# Substitutions in an antibody Fv against a Microcystis pentapeptide repeat protein

The target is a pentapeptide repeat-containing protein from Microcystis.

Target sequence: NGANLDGANLNRAYLNGANLNGADLNGANLYGAYLNGANLNGAVGLNPEQIKSACFWERAIHTQAKWDEDKQLWVAADREANQREIDKLKRDKNSDPPNPIDCTTK

Starting Fv, with heavy and light chains each numbered sequentially: VH: QVQLQQPGAELVKPGASVRLSCKASGYTFTNNRIYWVRQRPGQGLQSIGGISPLFGWTNFNERFKTKATLTVDKSSSIAYLQLNSLTSEDSAVYYCTRREGFFGESGLAYWGQGTLVTVSA VL: DIQMTQTTSSLSASLGDRVTISCRASQDIDDYLNWYQQKPDGTVKLLIYYTSNLASGVSSRFSGSGSGTDYSLTIKNLEQEDIATYFCQQSYSGVYTFGGGTKLEIK

Structure prediction before any mutation:
Amino acid sequence: NGANLDGANLNRAYLNGANLNGADLNGANLYGAYLNGANLNGAVGLNPEQIKSACFWERAIHTQAKWDEDKQLWVAADREANQREIDKLKRDKNSDPPNPIDCTTK
Amino acid sequence: QVQLQQPGAELVKPGASVRLSCKASGYTFTNNRIYWVRQRPGQGLQSIGGISPLFGWTNFNERFKTKATLTVDKSSSIAYLQLNSLTSEDSAVYYCTRREGFFGESGLAYWGQGTLVTVSA
Amino acid sequence: DIQMTQTTSSLSASLGDRVTISCRASQDIDDYLNWYQQKPDGTVKLLIYYTSNLASGVSSRFSGSGSGTDYSLTIKNLEQEDIATYFCQQSYSGVYTFGGGTKLEIK
């Protein structure tokens, strides 16, 4: 959160569950990064191509997040709002990767 | 302020290649795709294709897949359109353009002034 | 590639008139339809995006409508400055395409 990651190479980085709120991701390479449960809300410079180049971006939080103390993870505060943002990203064909992203784990 | 700057004209010989430039300023170059559009004299706008500056990903209109190559130089914020095996049919104004926002609901709000390519012997 | 058709290539109207320009897509484009104005000097300006939204700084005399494959641009109270060619463009697919254009002249 709040980190300056401008231009950072985060290729294949394990960011599952990470809090990226307020992070500067302008020009950052997220190709193949793992975003399951990551809080992307409030990240700066994060565009649809960056998001859709990552693995499990559909399971990330794209809207206001809240901390679930029982589960020790981030969840969307409004699940329907989060799904609407995911659907908006899916409809934008111009931001789709040209080839499927290989998301196999070792 | 977003600006896309293009040279005004290029004169080239048939059979040659030309590389057209589009210098972007006023925004983070890697945040938005650059699209290229052609307009032949007296005709409408024809989309050539677009390129993602961050990843180099391209999409081409079918008729331009072998005629055109799109590249970028991230360090200088320049997008390039290369046209190969030029004929008189390639004489046109070539525009670079960019969407207003990130999402597909946006339209192409920013246009370069266009480069007039003239192919003559 | 998705074909965009503007069957009216030129249109002549009087100052103050209301005109409608039609655009048809070769398939459903889910409202991903934009309109552009090209002035005689070659300058291209975005007028309408996503079927019906006015671009920044565009007069409310312009409006867009449609769905599926059929879309239209309406210009009310025509003014001299509206002399231009109008293009539709789909942004539904990863490969954008434009209609052939409709040239508007004012008598």
């Amino acid at each position: 959160n709040g980190a300056n990651l401008d231009g950072a190479n985060l290729n294949r980085a394990y960011l599952n569950g990470a809090n990226l709120n307020g992070a500067d991701l302008n020009g950052a390479n997220l190709y193949g990064a793992y975003l399951n449960g990551a809080n992307l809300n409030g990240a700066v410079g994060l565009n649809p191509e960056q998001i859709k180049s990552a693995c499990f971006w559909e399971r990330a939080i794209h809207t206001q997040a809240k901390w679930d103390e029982d589960k020790q993870l981030w969840v969307a505060a409004d699940r329907e709002a989060n799904q609407r943002e995911i659907d908006k990203l899916k409809r934008d064909k111009n931001s789709d990767p040209p080839n499927p992203i290989d998301c196999t784990t070792k | 302020q977003v600006q896309l700057q293009q040279p005004g004209a290029e004169l080239v010989k048939p059979g040659a290649s030309v590389r057209l430039s589009c210098k972007a300023s006023g925004y983070t170059f890697t945040n938005n795709r650059i699209y290229w559009v052609r307009q032949r004299p007296g005709q409408g706008l024809q989309s050539i294709g677009g390129i993602s500056p961050l990843f180099g990903w391209t999409n081409f209109n079918e008729r331009f897949k072998t005629k055109a190559t799109l590249t970028v130089d991230k360090s200088s914020s320049i997008a390039y359109l290369q046209l190969n095996s030029l004929t008189s049919e390639d004489s046109a104004v070539y525009y670079c353009t960019r969407r207003e926002g990130f999402f597909g609901e946006s339209g192409l709000a920013y246009w370069g002034q266009g480069t007039l390519v003239t192919v003559s012997a | 590639d998705i074909q965009m058709t503007q069957t009216t290539s030129s249109l002549s109207a009087s100052l103050g008139d209301r005109v409608t320009i039609s655009c048809r897509a070769s398939q459903d484009i889910d409202d991903y339809l934009n309109w552009y104005q090209q002035k005689p000097d070659g300058t291209v300006k975005l007028l309408i995006y996503y079927t019906s939204n006015l671009a920044s700084g565009v007069s409310s005399r312009f409006s867009g409508s449609g769905s599926g494959t059929d879309y239209s641009l309406t210009i009310k109270n025509l003014e001299q400055e509206d002399i231009a060619t109008y293009f539709c463009q789909q942004s539904y697919s990863g490969v954008y395409t434009f209609g052939g254009g409709t040239k508007l002249e004012i008598k």

All structures and binding effects described here are computed, not measured.

## 1. Heavy F103Y/G104A

Heavy F103Y/G104A, in CDR-H3, scores above the starting design and becomes the template. Heavy Tyr103 keeps the phenylalanine's packing on target Pro48 and Leu89 but leaves Lys88. Heavy Ala104 packs on target Asp92, where glycine made a backbone hydrogen bond. Light Gly94 gains a backbone hydrogen bond to target Asn94, while light Tyr32 loses its hydrogen bond to target Arg91. The gain cannot be assigned to either substitution alone.

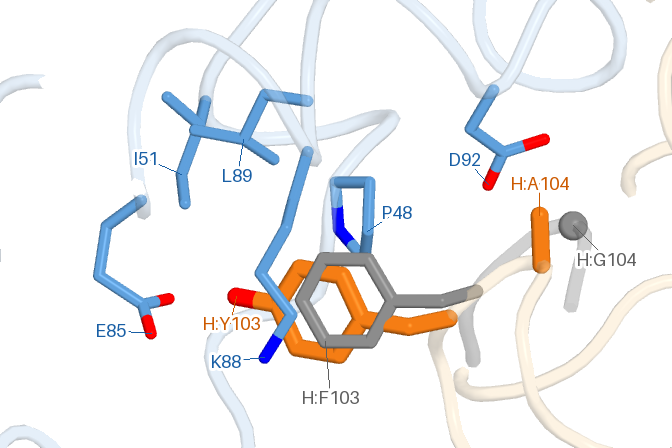
Heavy F103Y/G104A near target Pro48, Lys88, Leu89 and Asp92, with old side chains gray, new ones orange and target residues blue. These views use one predicted model apiece and draw its polar contacts as dashes; the text counts only contacts that most of the models share.

## 2. Heavy N31G/R99V

Heavy N31G/R99V scores level with the template, which is retained. In CDR-H1, heavy Gly31 preserves the backbone hydrogen bond to target Asn47 but lacks the amide that bonded to Asn26. Heavy Val99 gives up the arginine's salt bridge with target Asp92. New contacts, including heavy Tyr103 against target Asp92 and a hydrogen bond from light Tyr50 to target Arg91, may offset these losses.

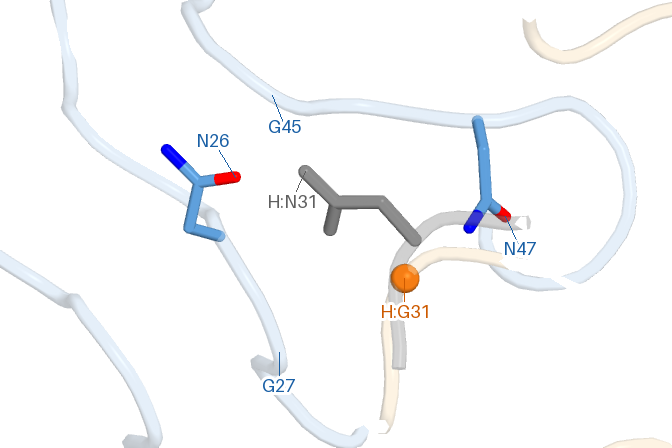
Heavy N31G beside target Asn26 and Asn47.

## 3. Heavy Y103I

Heavy Y103I is computed to be unfavorable. The tyrosine lies against target Pro48 and Leu89, whereas isoleucine finds no lasting contact. Hydrophobicity alone appears insufficient: the shorter, branched side chain probably cannot span the surface that a ring covers.

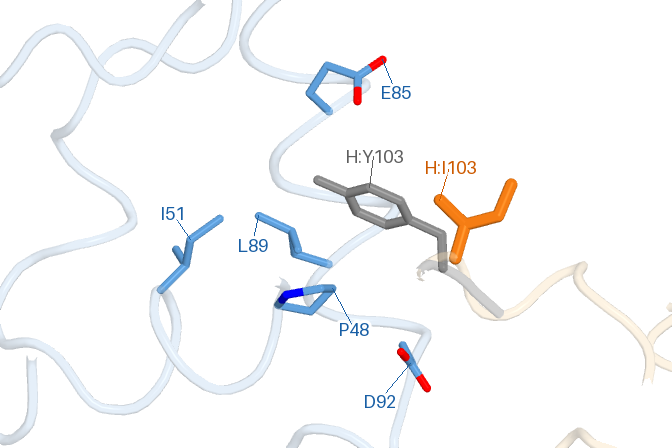
Heavy Y103I near target Pro48, Leu89 and Asp92.

## 4. Heavy F102Y

With heavy F102Y, in CDR-H3, the candidate scores about the same as the template and is not adopted. The ring still rests on target Leu46, Asn47 and Pro48, though no longer on Gly45. The added hydroxyl finds no hydrogen-bond partner, suggesting that the shared ring is what matters.

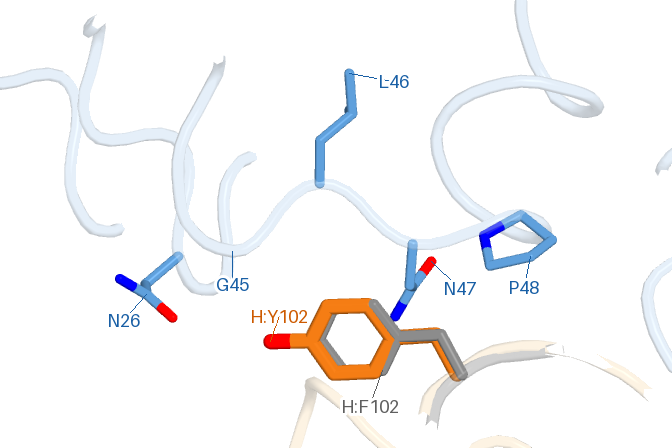
Heavy F102Y alongside target Gly45, Leu46, Asn47 and Pro48.

## 5. Light V95I

Light V95I is computed to be neutral, so valine stays. Neither side chain maintains contact with the target from this CDR-L3 position, which likely explains why an extra methylene makes no difference.

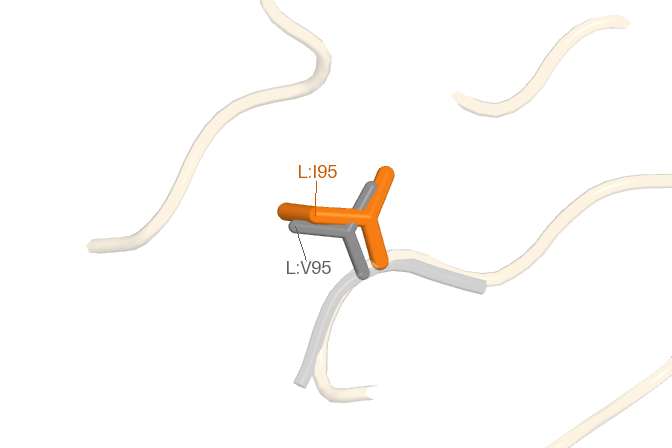
Light V95I, with no target residue close enough to be drawn.

## 6. Heavy Y35V/E105T

Heavy Y35V/E105T scores below the template. Heavy Tyr35, in CDR-H1, packs on and hydrogen bonds to target Asn94, and heavy Glu105, in CDR-H3, forms a salt bridge with target Lys88. Both smaller replacements fall out of contact, and heavy Tyr103 also slips off target Pro48. Either the lost phenol or the lost charge could be responsible, or both.

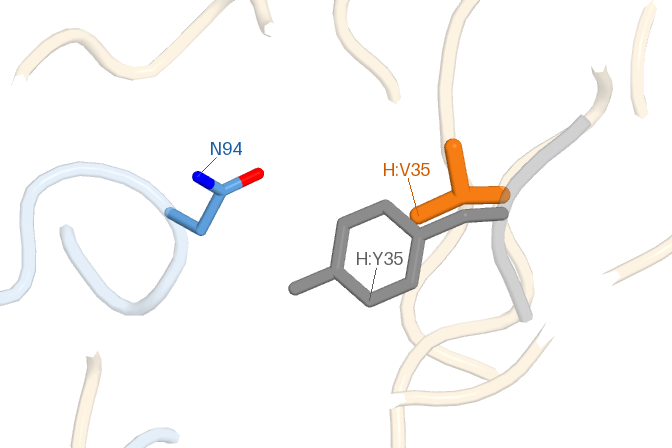
Heavy Y35V near target Asn94.

## 7. Heavy R33H/W57Y

The heavy R33H/W57Y candidate scores far below the template. In CDR-H1, histidine reduces the salt bridge between heavy Arg33 and target Glu49 to a hydrogen bond, and drops the bond to the target Asn94 backbone. In CDR-H2, heavy Trp57 covers target Tyr31, Ser53, Asp96, Pro97 and Pro98, but tyrosine reaches only the prolines. Heavy Leu54 and Phe55 also lose some packing. Lost charge pairing and a smaller aromatic surface plausibly both contribute, in unknown shares.

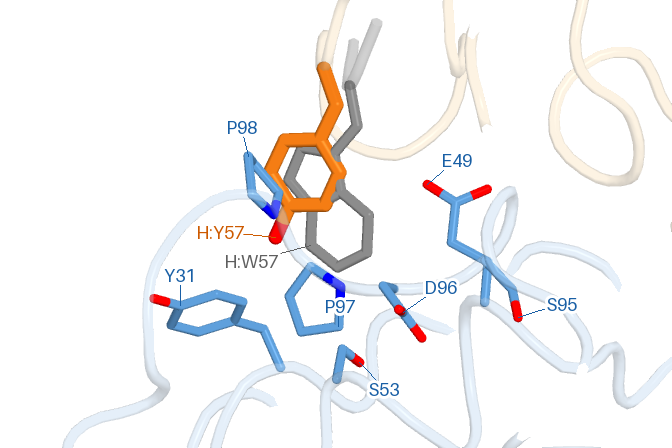
Heavy W57Y among target Tyr31, Ser53, Asp96, Pro97 and Pro98.

## 8. Heavy L54H

Heavy L54H, in CDR-H2, is computed to be unfavorable. Leucine packs on target Gly27 and Gln50. Histidine keeps Gly27 and hydrogen bonds to the target Ala28 backbone, but leaves Gln50. The new polar contact apparently does not repay the lost nonpolar packing.

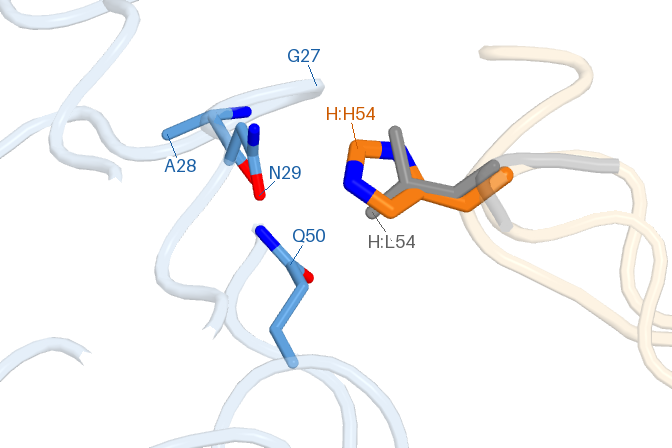
Heavy L54H near target Gly27, Ala28 and Gln50.

## 9. Heavy R33Y

Heavy R33Y scores below the template. Like arginine, tyrosine packs on target Glu49 and Asn94 and hydrogen bonds to the Asn94 backbone, but it cannot form the salt bridge with Glu49. With so much else preserved, the missing positive charge is the likely cause, consistent with the histidine in candidate 7.

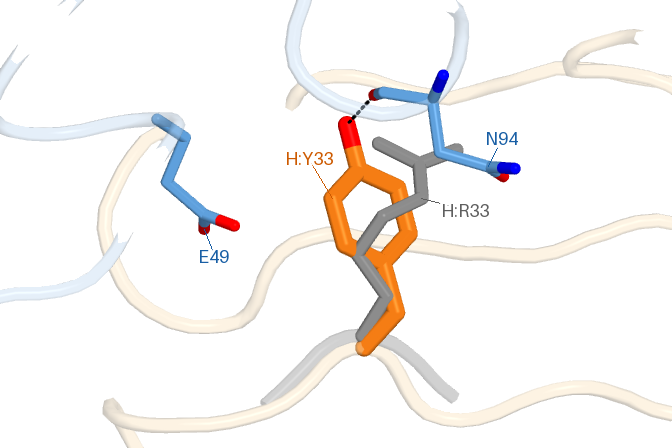
Heavy R33Y with target Glu49 and Asn94.

## 10. Heavy N31A/L54T

Combining heavy N31A/L54T is computed to be unfavorable. Heavy Ala31 loses the hydrogen bonds to target Asn26 and Asn47 and only grazes the latter. Heavy Thr54 exchanges packing on target Gly27 and Gln50 for a hydrogen bond to Asn47. Heavy Tyr103 also leaves target Pro48 and bonds to Glu85. The result fits a preference for leucine at heavy position 54, although the alanine may share the cost.

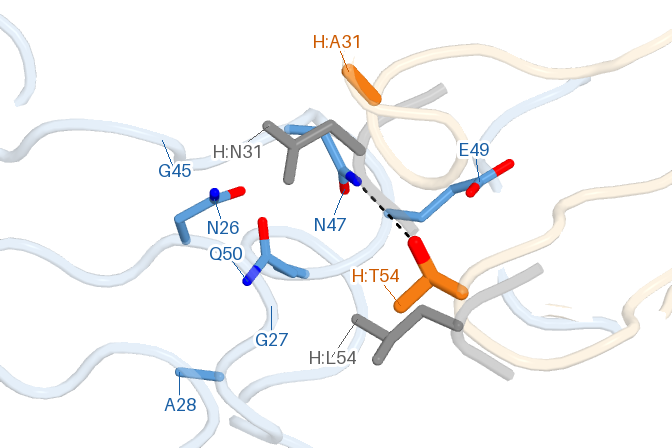
Heavy N31A/L54T near target Asn26, Gly27, Asn47 and Gln50.

## 11. Heavy T28I/light V95S

Heavy T28I/light V95S scores on a par with the template and is not carried forward. In CDR-H1, heavy Ile28 packs on target Asn26, which threonine only brushes, while light Ser95 remains out of contact. Target Arg91 loses a salt bridge with light Asp30 and gains a hydrogen bond to the light Tyr92 backbone. These shifts may cancel, or each may matter little.

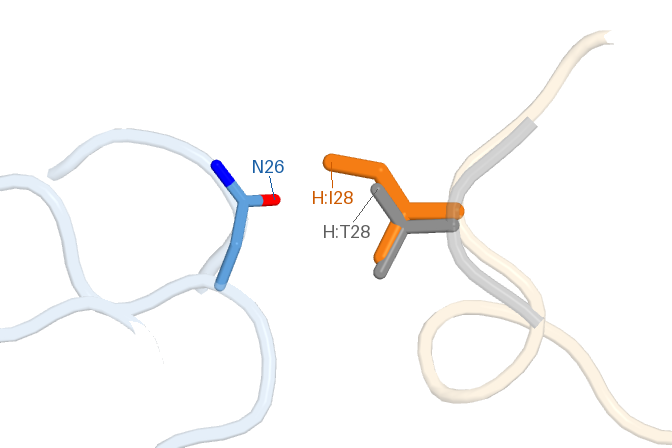
Heavy T28I beside target Asn26.

## 12. Light G94K

Light G94K, in CDR-L3, scores above the template and replaces it. Glycine offers only a backbone hydrogen bond to target Asn94. Lysine instead packs on target Lys93 and Asp96 and hydrogen bonds to the Asp96 backbone. Its long side chain probably helps by reaching surface that glycine leaves uncovered; no salt bridge is modelled.

The heavy chain adjusts as well. Heavy Tyr103 and Ala104 gain contacts with target Asp92, and heavy Ala104 takes over packing on target Asn94 from heavy Arg33 and Tyr35.

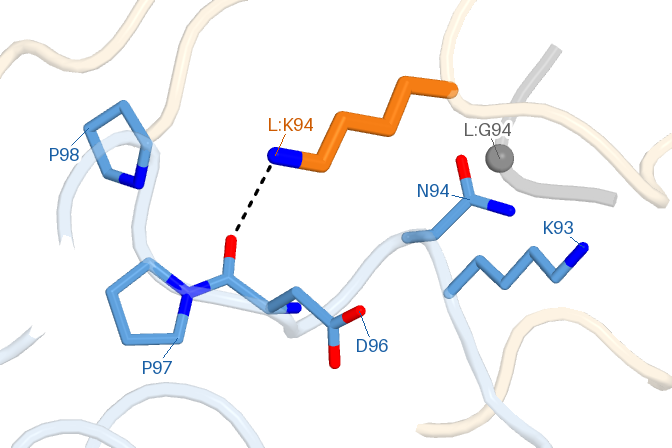
Light G94K near target Lys93, Asn94 and Asp96.

## 13. Heavy F102Y

On the template carrying light Lys94, heavy F102Y is computed to be neutral, and phenylalanine is kept. As in candidate 4, tyrosine holds target Leu46, Asn47 and Pro48 and releases Gly45. The site appears to accept either ring.

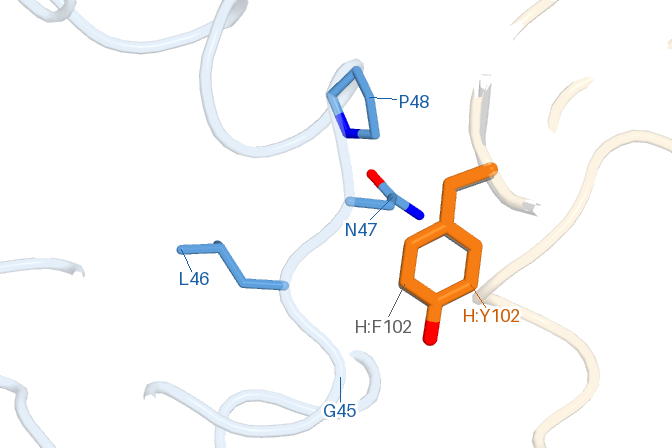
Heavy F102Y next to target Gly45, Leu46, Asn47 and Pro48.

## 14. Heavy Y103K

Heavy Y103K scores below the template. Tyrosine now packs on target Pro48, Lys88, Leu89 and Asp92, whereas lysine settles on none of them, despite the nearby acid. Heavy Ala104 also loses its contacts with target Asp92 and Asn94, although heavy Arg33 and Tyr35 return to Asn94. Together with candidate 3, this suggests that the site needs an aromatic ring.

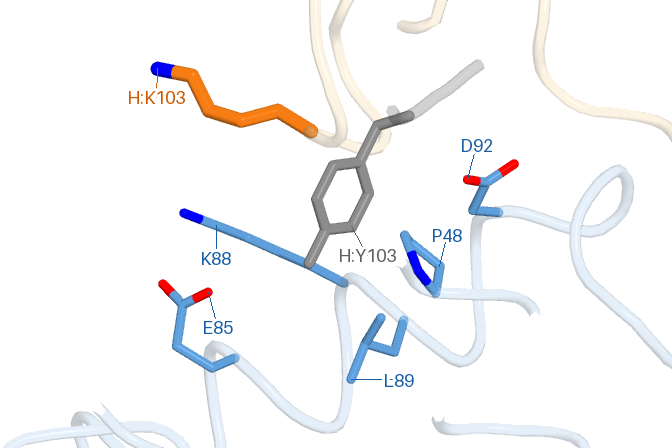
Heavy Y103K near target Pro48, Glu85, Lys88, Leu89 and Asp92.

## 15. Light S91V

Light S91V, in CDR-L3, scores much like the template, which stands. The backbone hydrogen bonds from light positions 91 and 93 to target Asn94 disappear, while light Lys94 and heavy Arg33 form new ones to that residue. This exchange of partners may explain the unchanged outcome.

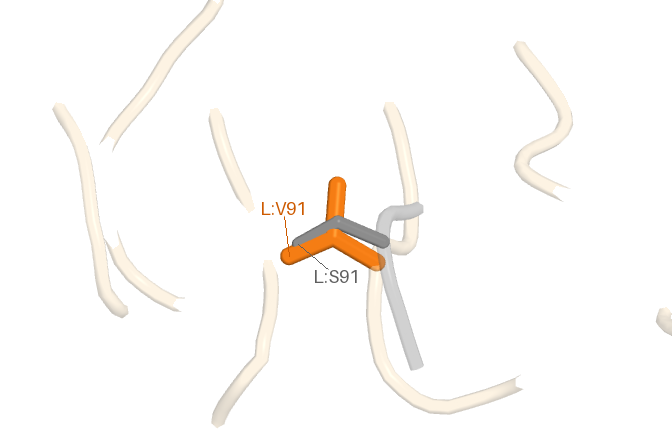
Light S91V, with no target residue near enough to be shown.

## Final design and target preferences

The best design is candidate 12, carrying heavy F103Y/G104A and light G94K. It scores far above the starting design, and its interface is predicted with confidence.

Final sequence: VH: QVQLQQPGAELVKPGASVRLSCKASGYTFTNNRIYWVRQRPGQGLQSIGGISPLFGWTNFNERFKTKATLTVDKSSSIAYLQLNSLTSEDSAVYYCTRREGFYAESGLAYWGQGTLVTVSA VL: DIQMTQTTSSLSASLGDRVTISCRASQDIDDYLNWYQQKPDGTVKLLIYYTSNLASGVSSRFSGSGSGTDYSLTIKNLEQEDIATYFCQQSYSKVYTFGGGTKLEIK

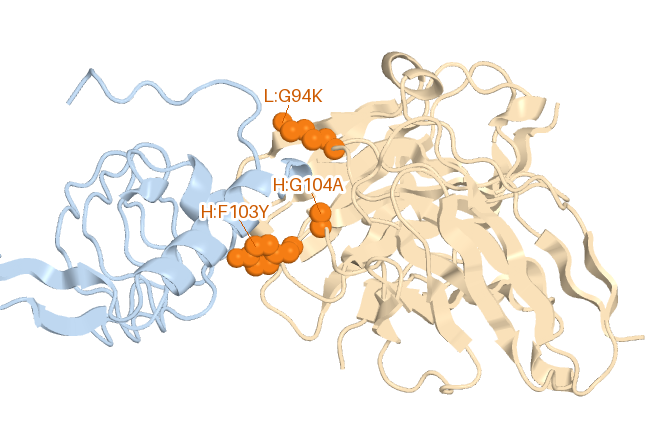
The final complex, with the target pale blue, the binder pale orange and side chains that differ from the start as orange spheres.

The predictions favor a broad aromatic surface from the heavy chain: tyrosine at 103, adopted together with alanine at 104, over target Pro48 and Leu89, and phenylalanine or tyrosine at 102 along target Leu46 to Pro48. Heavy Trp57, over target Tyr31, Pro97 and Pro98, also seems worth keeping, though it is changed only in combination.

They also favor arginine at heavy 33 opposite target Glu49, leucine at heavy 54 against target Gly27 and Gln50, and lysine over glycine at light 94, reaching target Lys93 and Asp96. Heavy Tyr35 and Glu105, the latter paired with target Lys88, are best not removed together. Light 91 and 95 and heavy 28, 31 and 99 tolerate some substitutions without predicted gain.

The changes to avoid, according to the predictions, are removing the ring at heavy 103, removing the charge at heavy 33, and trading the packing at heavy 54 for a hydrogen bond. The largest computed loss comes from replacing heavy Arg33 and Trp57 at once.